# Fitting a minibinder to an aromatic patch ringed with charge

A pair of neighbouring phenylalanines offers a binder something greasy to hold. At this site on a ricin B-like lectin from Hexamita inflata, however, lysines lie to one side of the rings and acidic residues to the other. A binder has to cover the oily centre while accommodating both kinds of charge.

The starting design was an 84-residue minibinder that met the site mainly with its β-strands. All structures here were computed, and every reported effect comes from a model's assessment of the interface, not from measurement.

Target sequence: MFRIIHTKSGLCLKPLSHDLNSKFALFEVTGSDDELYSTNDTHFIHERSKLVVSVNKMKELELHGFKKYNPKQKWTVEGDYIVNSFFDENIQENMVVCANGGNEQEKFRIQQC

Starting binder: MRVRIKLTAEIEVDGEEFFLIGEQNIDLPEPPDGEIDVEDPEFRRSLRALRPRFLAEVARVRARLPPSATITEHDRLSGRRLRR

The two are predicted to dock like this:
Amino acid sequence: MFRIIHTKSGLCLKPLSHDLNSKFALFEVTGSDDELYSTNDTHFIHERSKLVVSVNKMKELELHGFKKYNPKQKWTVEGDYIVNSFFDENIQENMVVCANGGNEQEKFRIQQC
Amino acid sequence: MRVRIKLTAEIEVDGEEFFLIGEQNIDLPEPPDGEIDVEDPEFRRSLRALRPRFLAEVARVRARLPPSATITEHDRLSGRRLRR
């Protein structure tokens, strides 16, 4: 199990609610299991909700139901960047995916627990 | 430097999602800052070759879809560097 940490701020990626289509934000780490994810190699499964990290057509991060073959729910960690397999764009601090700009605000890391 | 240019479209029909992906890998000169130069002539030429083929595939798919279907096309001006 792991947290997804915004490197510059030290804040963790967390959904605003446990419901389908919930948006995400960055929060202080508290140790709650609401901050925890697991992976099946491609998907990030939010442990409390059992929903996955996905993106909508506006490129905003959202909680969605698991779909094995949906590339909008598939992620690759490439160095300091978490890249969406459909858009080939990485997570930004404002909770969207966008083309890599090389900025510190775009850097995320996986924190094993 | 090996770069992937990727064009994508998503289709929604009656709450179901479908995806079209067109991609091409190209070799570009190594840039001094590590950033892909989307104005590079090879990048532009490759995108100009890829885009019509992709749009033809989108058009073929659209012709077989009901009028209620929506298609959202995502055009990328930047590629992703392939290293490993």

Each round mutated the parent, meaning the best design so far.

## Round 1: Glu10 to Phe

The binder's Glu10, on the first strand, lay against target Lys57 and Phe86 and formed a salt bridge with Lys72. The predicted outcome of changing it to Phe was a large loss of engagement. The model could not place the variant reliably, perhaps because a neutral ring offers the lysines no countercharge.

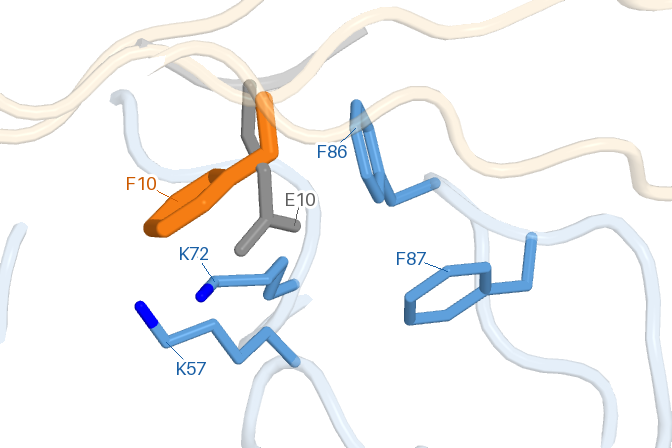
Glu10 to Phe overlaid on the parent's pose, with the old side chain gray, the new one orange, and target Lys57, Lys72, Phe86 and Phe87 blue. The close-ups each come from a single predicted structure, whose polar contacts are dashed; the text counts only contacts that most of the models share.

## Round 2: His74 to Tyr

His74, in a binder loop, rested on the target's Phe86 and Phe87. The Tyr variant was predicted to bind worse. Its position on the target was uncertain, though the longer ring may have been an awkward fit.

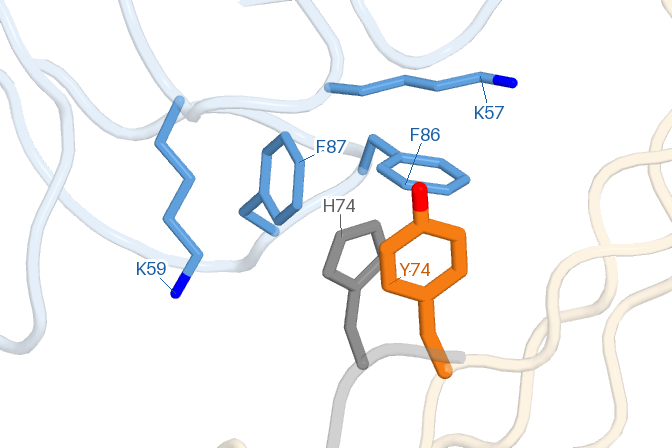
His74 to Tyr beside target Lys57, Lys59, Phe86 and Phe87.

## Round 3: Glu10 to Leu

Leu replaced the binder's Glu10, the acid paired with target Lys72. Predicted affinity sank far below the parent's, and no dependable pose emerged. Leu is close to Glu in size, which suggests that the missing charge mattered more than bulk.

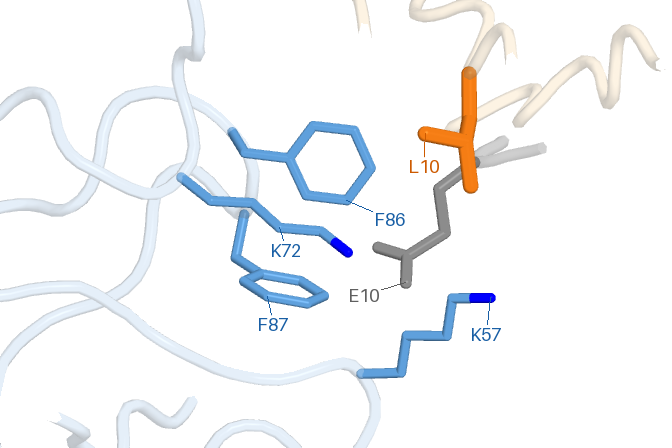
Glu10 to Leu with target Lys57, Lys72, Phe86 and Phe87.

## Round 4: His74 to Trp

The binder's His74, against the target's phenylalanine pair, became Trp. Introducing it decreased the computed affinity and left the binding mode unresolved. As with Tyr, a bigger ring may have been hard to accommodate.

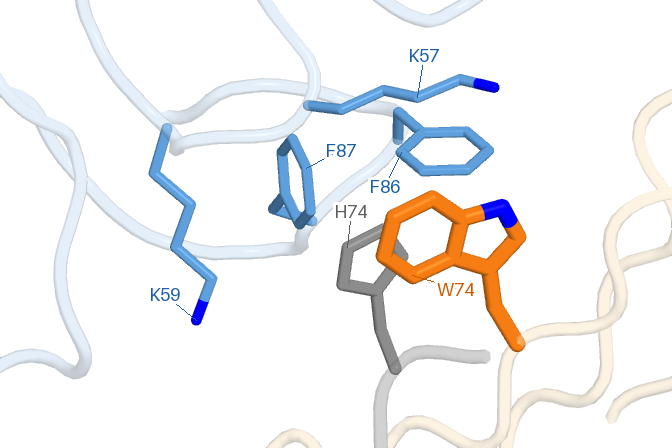
His74 to Trp near target Lys57, Lys59, Phe86 and Phe87.

## Round 5: Lys6 to Asn and Glu10 to Val

On the binder's first strand, Lys6 hydrogen-bonded to the backbone of target Ser85 and made a salt bridge with Asp88, while Glu10 paired with target Lys72. With Asn and Val in their places, the variant was expected to bind less tightly. It had no trustworthy pose. Both mutations removed a charge, so neither can be singled out.

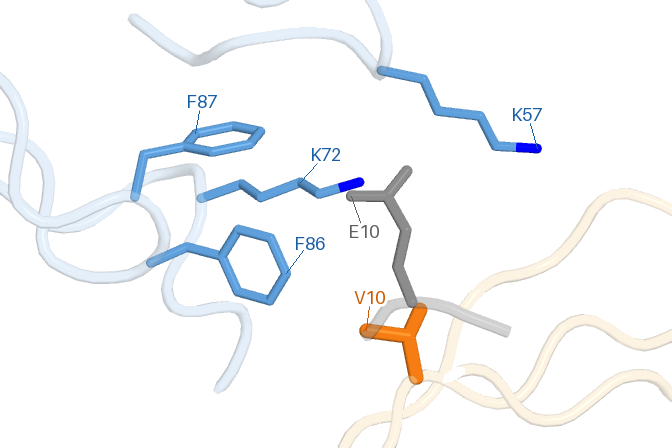
Glu10 to Val among target Lys57, Lys72, Phe86 and Phe87.

## Round 6: Thr8 to Pro and Leu77 to Gly

The binder's Thr8, on the first strand, touched target Phe86, while Leu77 sat in a loop without lasting target contact. Changing them to Pro and Gly favored complex formation in the model, and this variant became the parent.

Pro8 reached both Phe86 and Phe87, Gly77 stayed clear of the target, and binder Glu12 lost its salt bridge to target Lys57. Proline's compact, nonpolar ring plausibly suits the phenylalanines, but the credit belongs to the two mutations together.

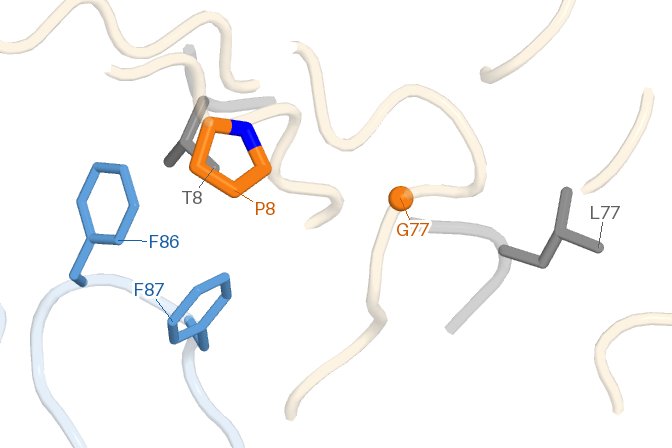
Thr8 to Pro and Leu77 to Gly, shown with target Phe86 and Phe87.

## Round 7: Glu35 to Arg

Glu35, in a binder loop, leaned on target Gly101. The predicted result of swapping it for Arg was improved engagement, and the mutation was kept.

Arg35 lay along Gly101 and Gly102 and hydrogen-bonded to the backbone of target Asn100. Binder Lys6 gained a hydrogen bond to the Phe86 backbone, although Pro8 slipped off Phe87. Glycine-rich loops leave their carbonyls accessible, which probably suits a long hydrogen-bond donor better than an acid.

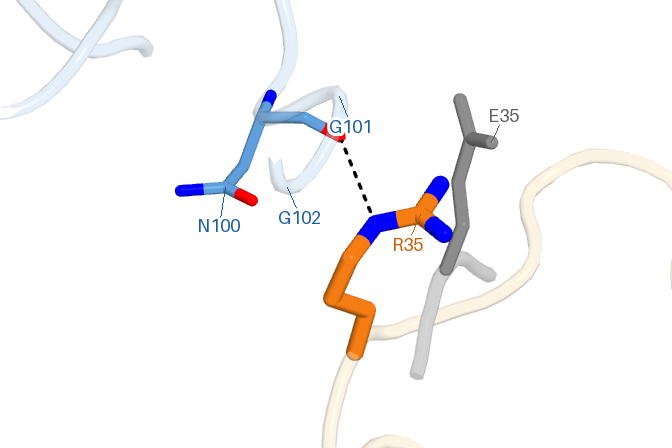
Glu35 to Arg at target Asn100, Gly101 and Gly102.

## Round 8: Glu17 to Gly and Thr72 to Leu

The binder's Glu17, on the second strand, hydrogen-bonded to target Asn70 and formed a salt bridge with Lys72. Its Thr72, on the third strand, only grazed target Lys57. The variant carrying Gly and Leu was predicted to bind far worse and could not be placed with confidence. Losing the acid is a plausible cause, though this round did not isolate it.

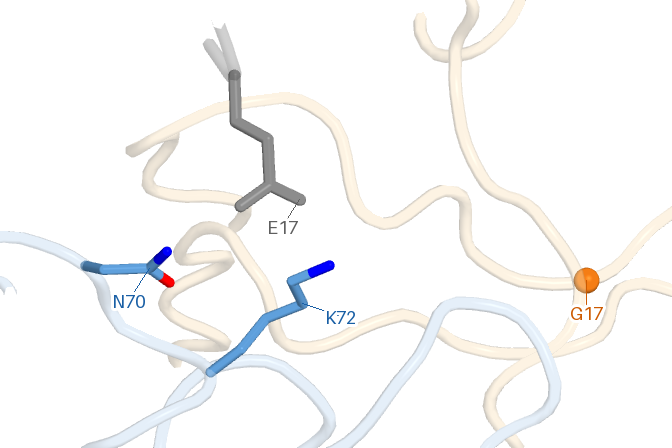
Glu17 to Gly overlaid on the parent's pose, with target Asn70 and Lys72.

## Round 9: Glu17 to Leu

The binder's Glu17, partner to target Asn70 and Lys72, was now mutated by itself, to Leu. Computed affinity fell well below the parent's, with no reliable pose. Leu can form neither the side-chain hydrogen bond nor the salt bridge, so this position likely needs its carboxylate.

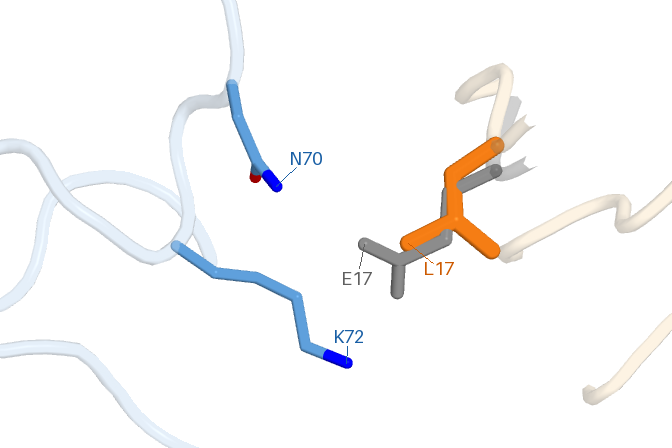
Glu17 to Leu facing target Asn70 and Lys72.

## Round 10: Phe19 to Ile

Phe19, on the binder's second strand, nestled among target Asn70, Pro71, Lys72 and Phe86. Putting Ile there sharply decreased predicted affinity, and the model found no convincing arrangement. A shorter, branched side chain probably cannot cover the same surface as a flat ring.

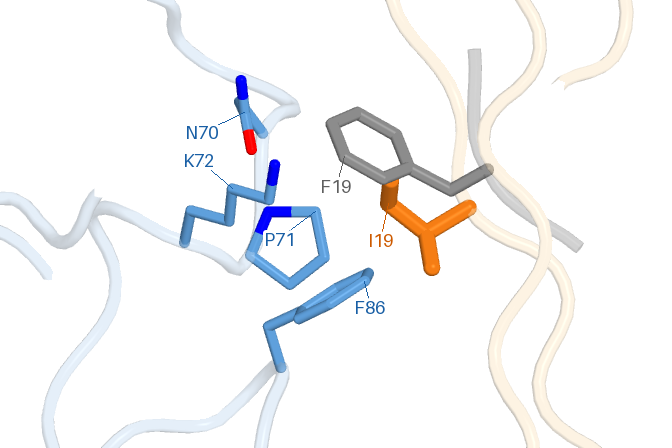
Phe19 to Ile amid target Asn70, Pro71, Lys72 and Phe86.

## Round 11: Lys6 to Tyr

The binder's Lys6 hydrogen-bonded to the backbone of target Ser85 and Phe86 and lay against Asp88 in a salt bridge. The Tyr variant was expected to bind much less tightly than the parent.

Tyr6 kept the backbone bonds and touched Phe86, Phe87 and Asp88, but without the salt bridge. Elsewhere, binder Glu12 regained target Lys57 and His74 regained Phe86, while Ile21 left Phe86 and both Glu10 and Arg35 lost some packing. The rigid ring may have shifted the fit, though the contacts give no clear explanation.

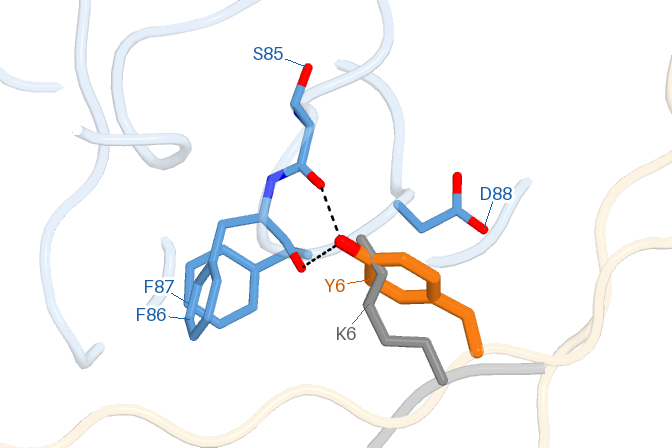
Lys6 to Tyr alongside target Ser85, Phe86, Phe87 and Asp88.

## Round 12: Lys6 to Arg

The same binder lysine, lying along target Ser85, Phe86 and Asp88, became Arg. This mutation was predicted to favor complex formation, and it joined the parent.

Arg6 kept the backbone bonds and the packing on Asp88. Binder Pro8 recovered Phe87, Arg35 bonded to the backbone of target Gly102, and binder Ser78 met target Glu89, while Glu10 packed less against Lys72. Like Tyr, Arg made no salt bridge to Asp88, so that bridge cannot explain their difference. A flexible, positive side chain may simply sit better by this acidic edge.

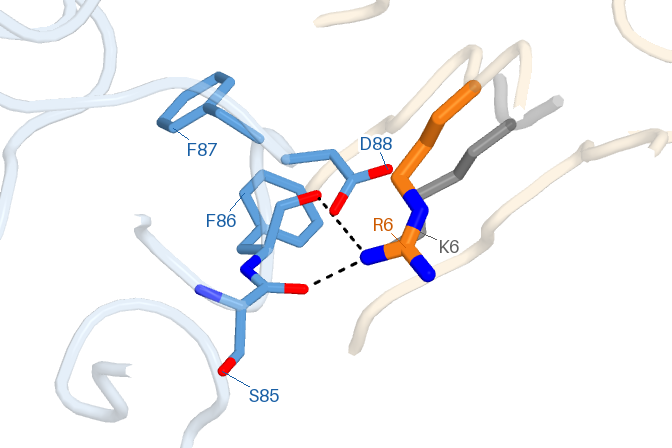
Lys6 to Arg alongside target Ser85, Phe86, Phe87 and Asp88.

## Round 13: Glu42 to Arg and His74 to Tyr

Glu42, in the binder's first helix, had no persistent target contact, and His74 touched target Phe87. With Arg and Tyr respectively, the modelled outcome was a large loss of engagement.

Arg42 stayed off the target. Tyr74 touched both phenylalanines, but binder Glu10 lost Phe86 and Arg35 lost its bond to Gly102. Crowding by Tyr would fit round 2, although Arg42 may have contributed.

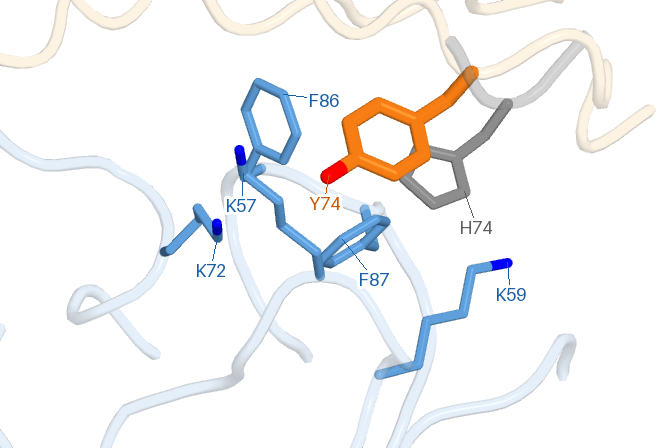
His74 to Tyr with target Lys57, Lys59, Lys72, Phe86 and Phe87.

## Round 14: Phe19 to Ile

The binder's Phe19, still against target Asn70, Pro71, Lys72 and Phe86, was changed to Ile in the newer parent. The variant was again predicted to bind far worse, with its pose uncertain. Arg6 apparently could not make up for the missing ring.

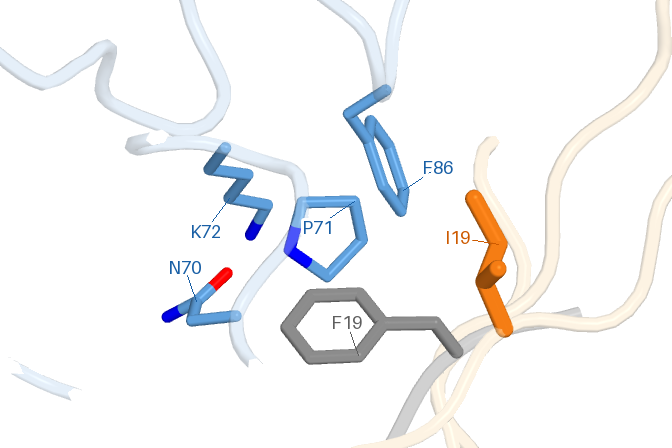
Phe19 to Ile with target Asn70, Pro71, Lys72 and Phe86.

## Round 15: Thr70 to Ile and His74 to Tyr

The binder's Thr70, on the third strand, made no regular target contact, while His74 rested on target Phe87. With Ile and Tyr in place, predicted affinity dropped below the parent's.

Ile70 found no partner, and Tyr74 again spanned both phenylalanines. Binder Glu10 lost Phe86, and Arg6 and Arg35 lost their bonds to the backbone of target Phe86 and Gly102 respectively. The resemblance to round 13 points toward Tyr74, without clearing Ile70.

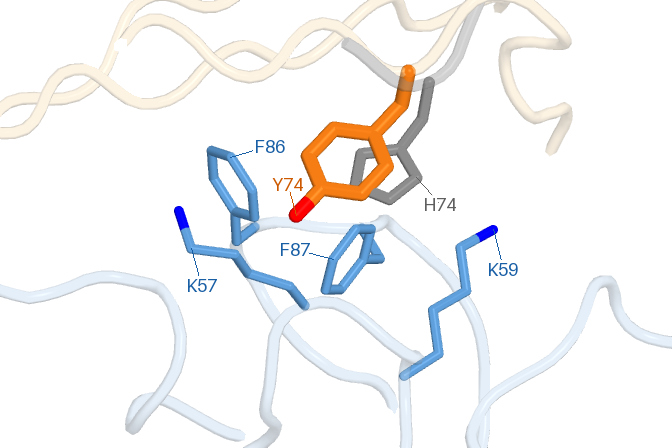
His74 to Tyr next to target Lys57, Lys59, Phe86 and Phe87.

## Round 16: Phe19 to Trp

The binder's Phe19, seated between the target's Asn70–Lys72 loop and Phe86, became Trp. Introducing it greatly decreased computed affinity.

Trp19 reached target Tyr69 and hydrogen-bonded to Asn70 but no longer touched Lys72. Binder Arg6 and Arg35 lost their backbone bonds to Phe86 and Gly102. Together with the Ile results, this suggests a space closely matched to Phe.

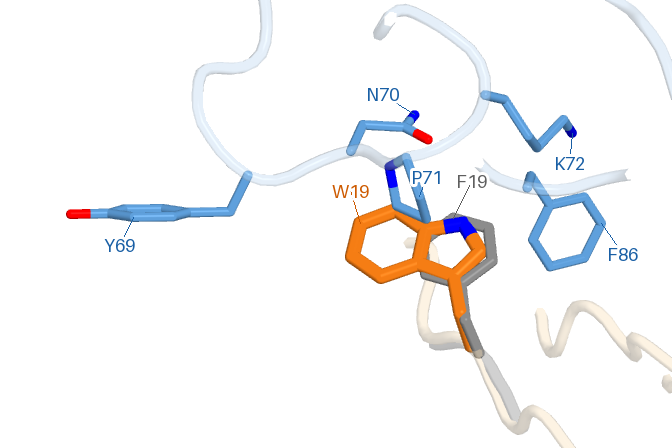
Phe19 to Trp among target Tyr69, Asn70, Pro71, Lys72 and Phe86.

## Round 17: Arg4 to Tyr and Arg80 to Ala

The binder's Arg4, on the first strand, formed a salt bridge with target Asp88. Arg80, on the fourth, bridged to target Glu78 and Asp88 and lay against Val83. The variant with Tyr and Ala was expected to bind far less tightly.

Tyr4 only brushed Asp88, Ala80 merely packed against it, and Arg35 lost its Gly102 bond. Binder Arg83 took up target Glu78, apparently without compensating. Removing positive charge probably hurt, though the two mutations cannot be separated.

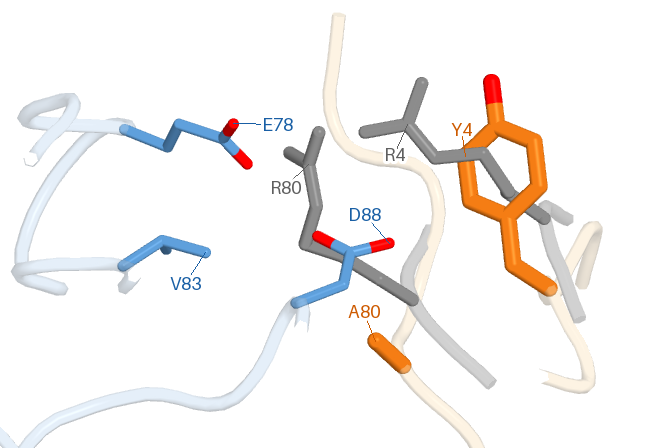
Arg4 to Tyr and Arg80 to Ala opposite target Glu78, Val83 and Asp88.

## What this target wants

The best design came from round 12 and carried Lys6 to Arg, Thr8 to Pro, Glu35 to Arg and Leu77 to Gly. It had a confidently modelled interface and was predicted to bind far better than the start.

Final binder: MRVRIRLPAEIEVDGEEFFLIGEQNIDLPEPPDGRIDVEDPEFRRSLRALRPRFLAEVARVRARLPPSATITEHDRGSGRRLRR

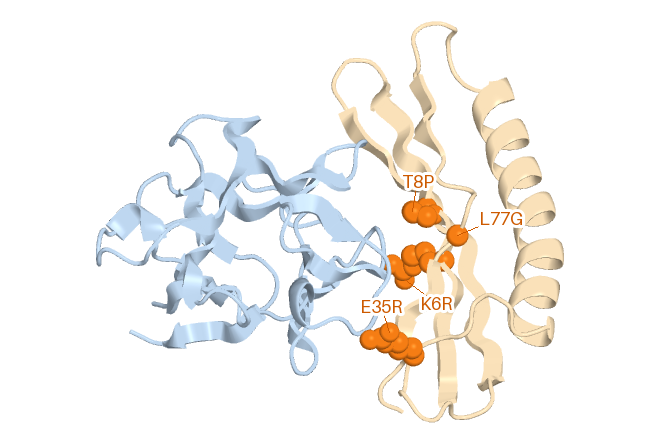
The final complex, with the target pale blue, the binder pale orange and side chains that differ from the start as orange spheres.

The predictions favor a closely fitted cover for target Phe86 and Phe87, made of binder Pro8, Phe19, Ile21 and His74. Pro8 was tested only alongside Gly77, and Ile21 was never varied.

Around that centre, they favor complementary charge: binder Glu10 and Glu17 facing target Lys72, and Arg4 and Arg80, tested only together, facing the acidic edge around Asp88. Arg was also preferred at binder positions 6 and 35, which hydrogen-bonded to the target backbone at Ser85–Phe86 and Gly101–Gly102 respectively.

They disfavor hydrophobic replacements for Glu10 or Glu17, Tyr at position 6, larger rings at 74, and either Ile or Trp at 19. Reaching more of the aromatic patch was no guarantee of better predicted binding when neighbouring contacts gave way.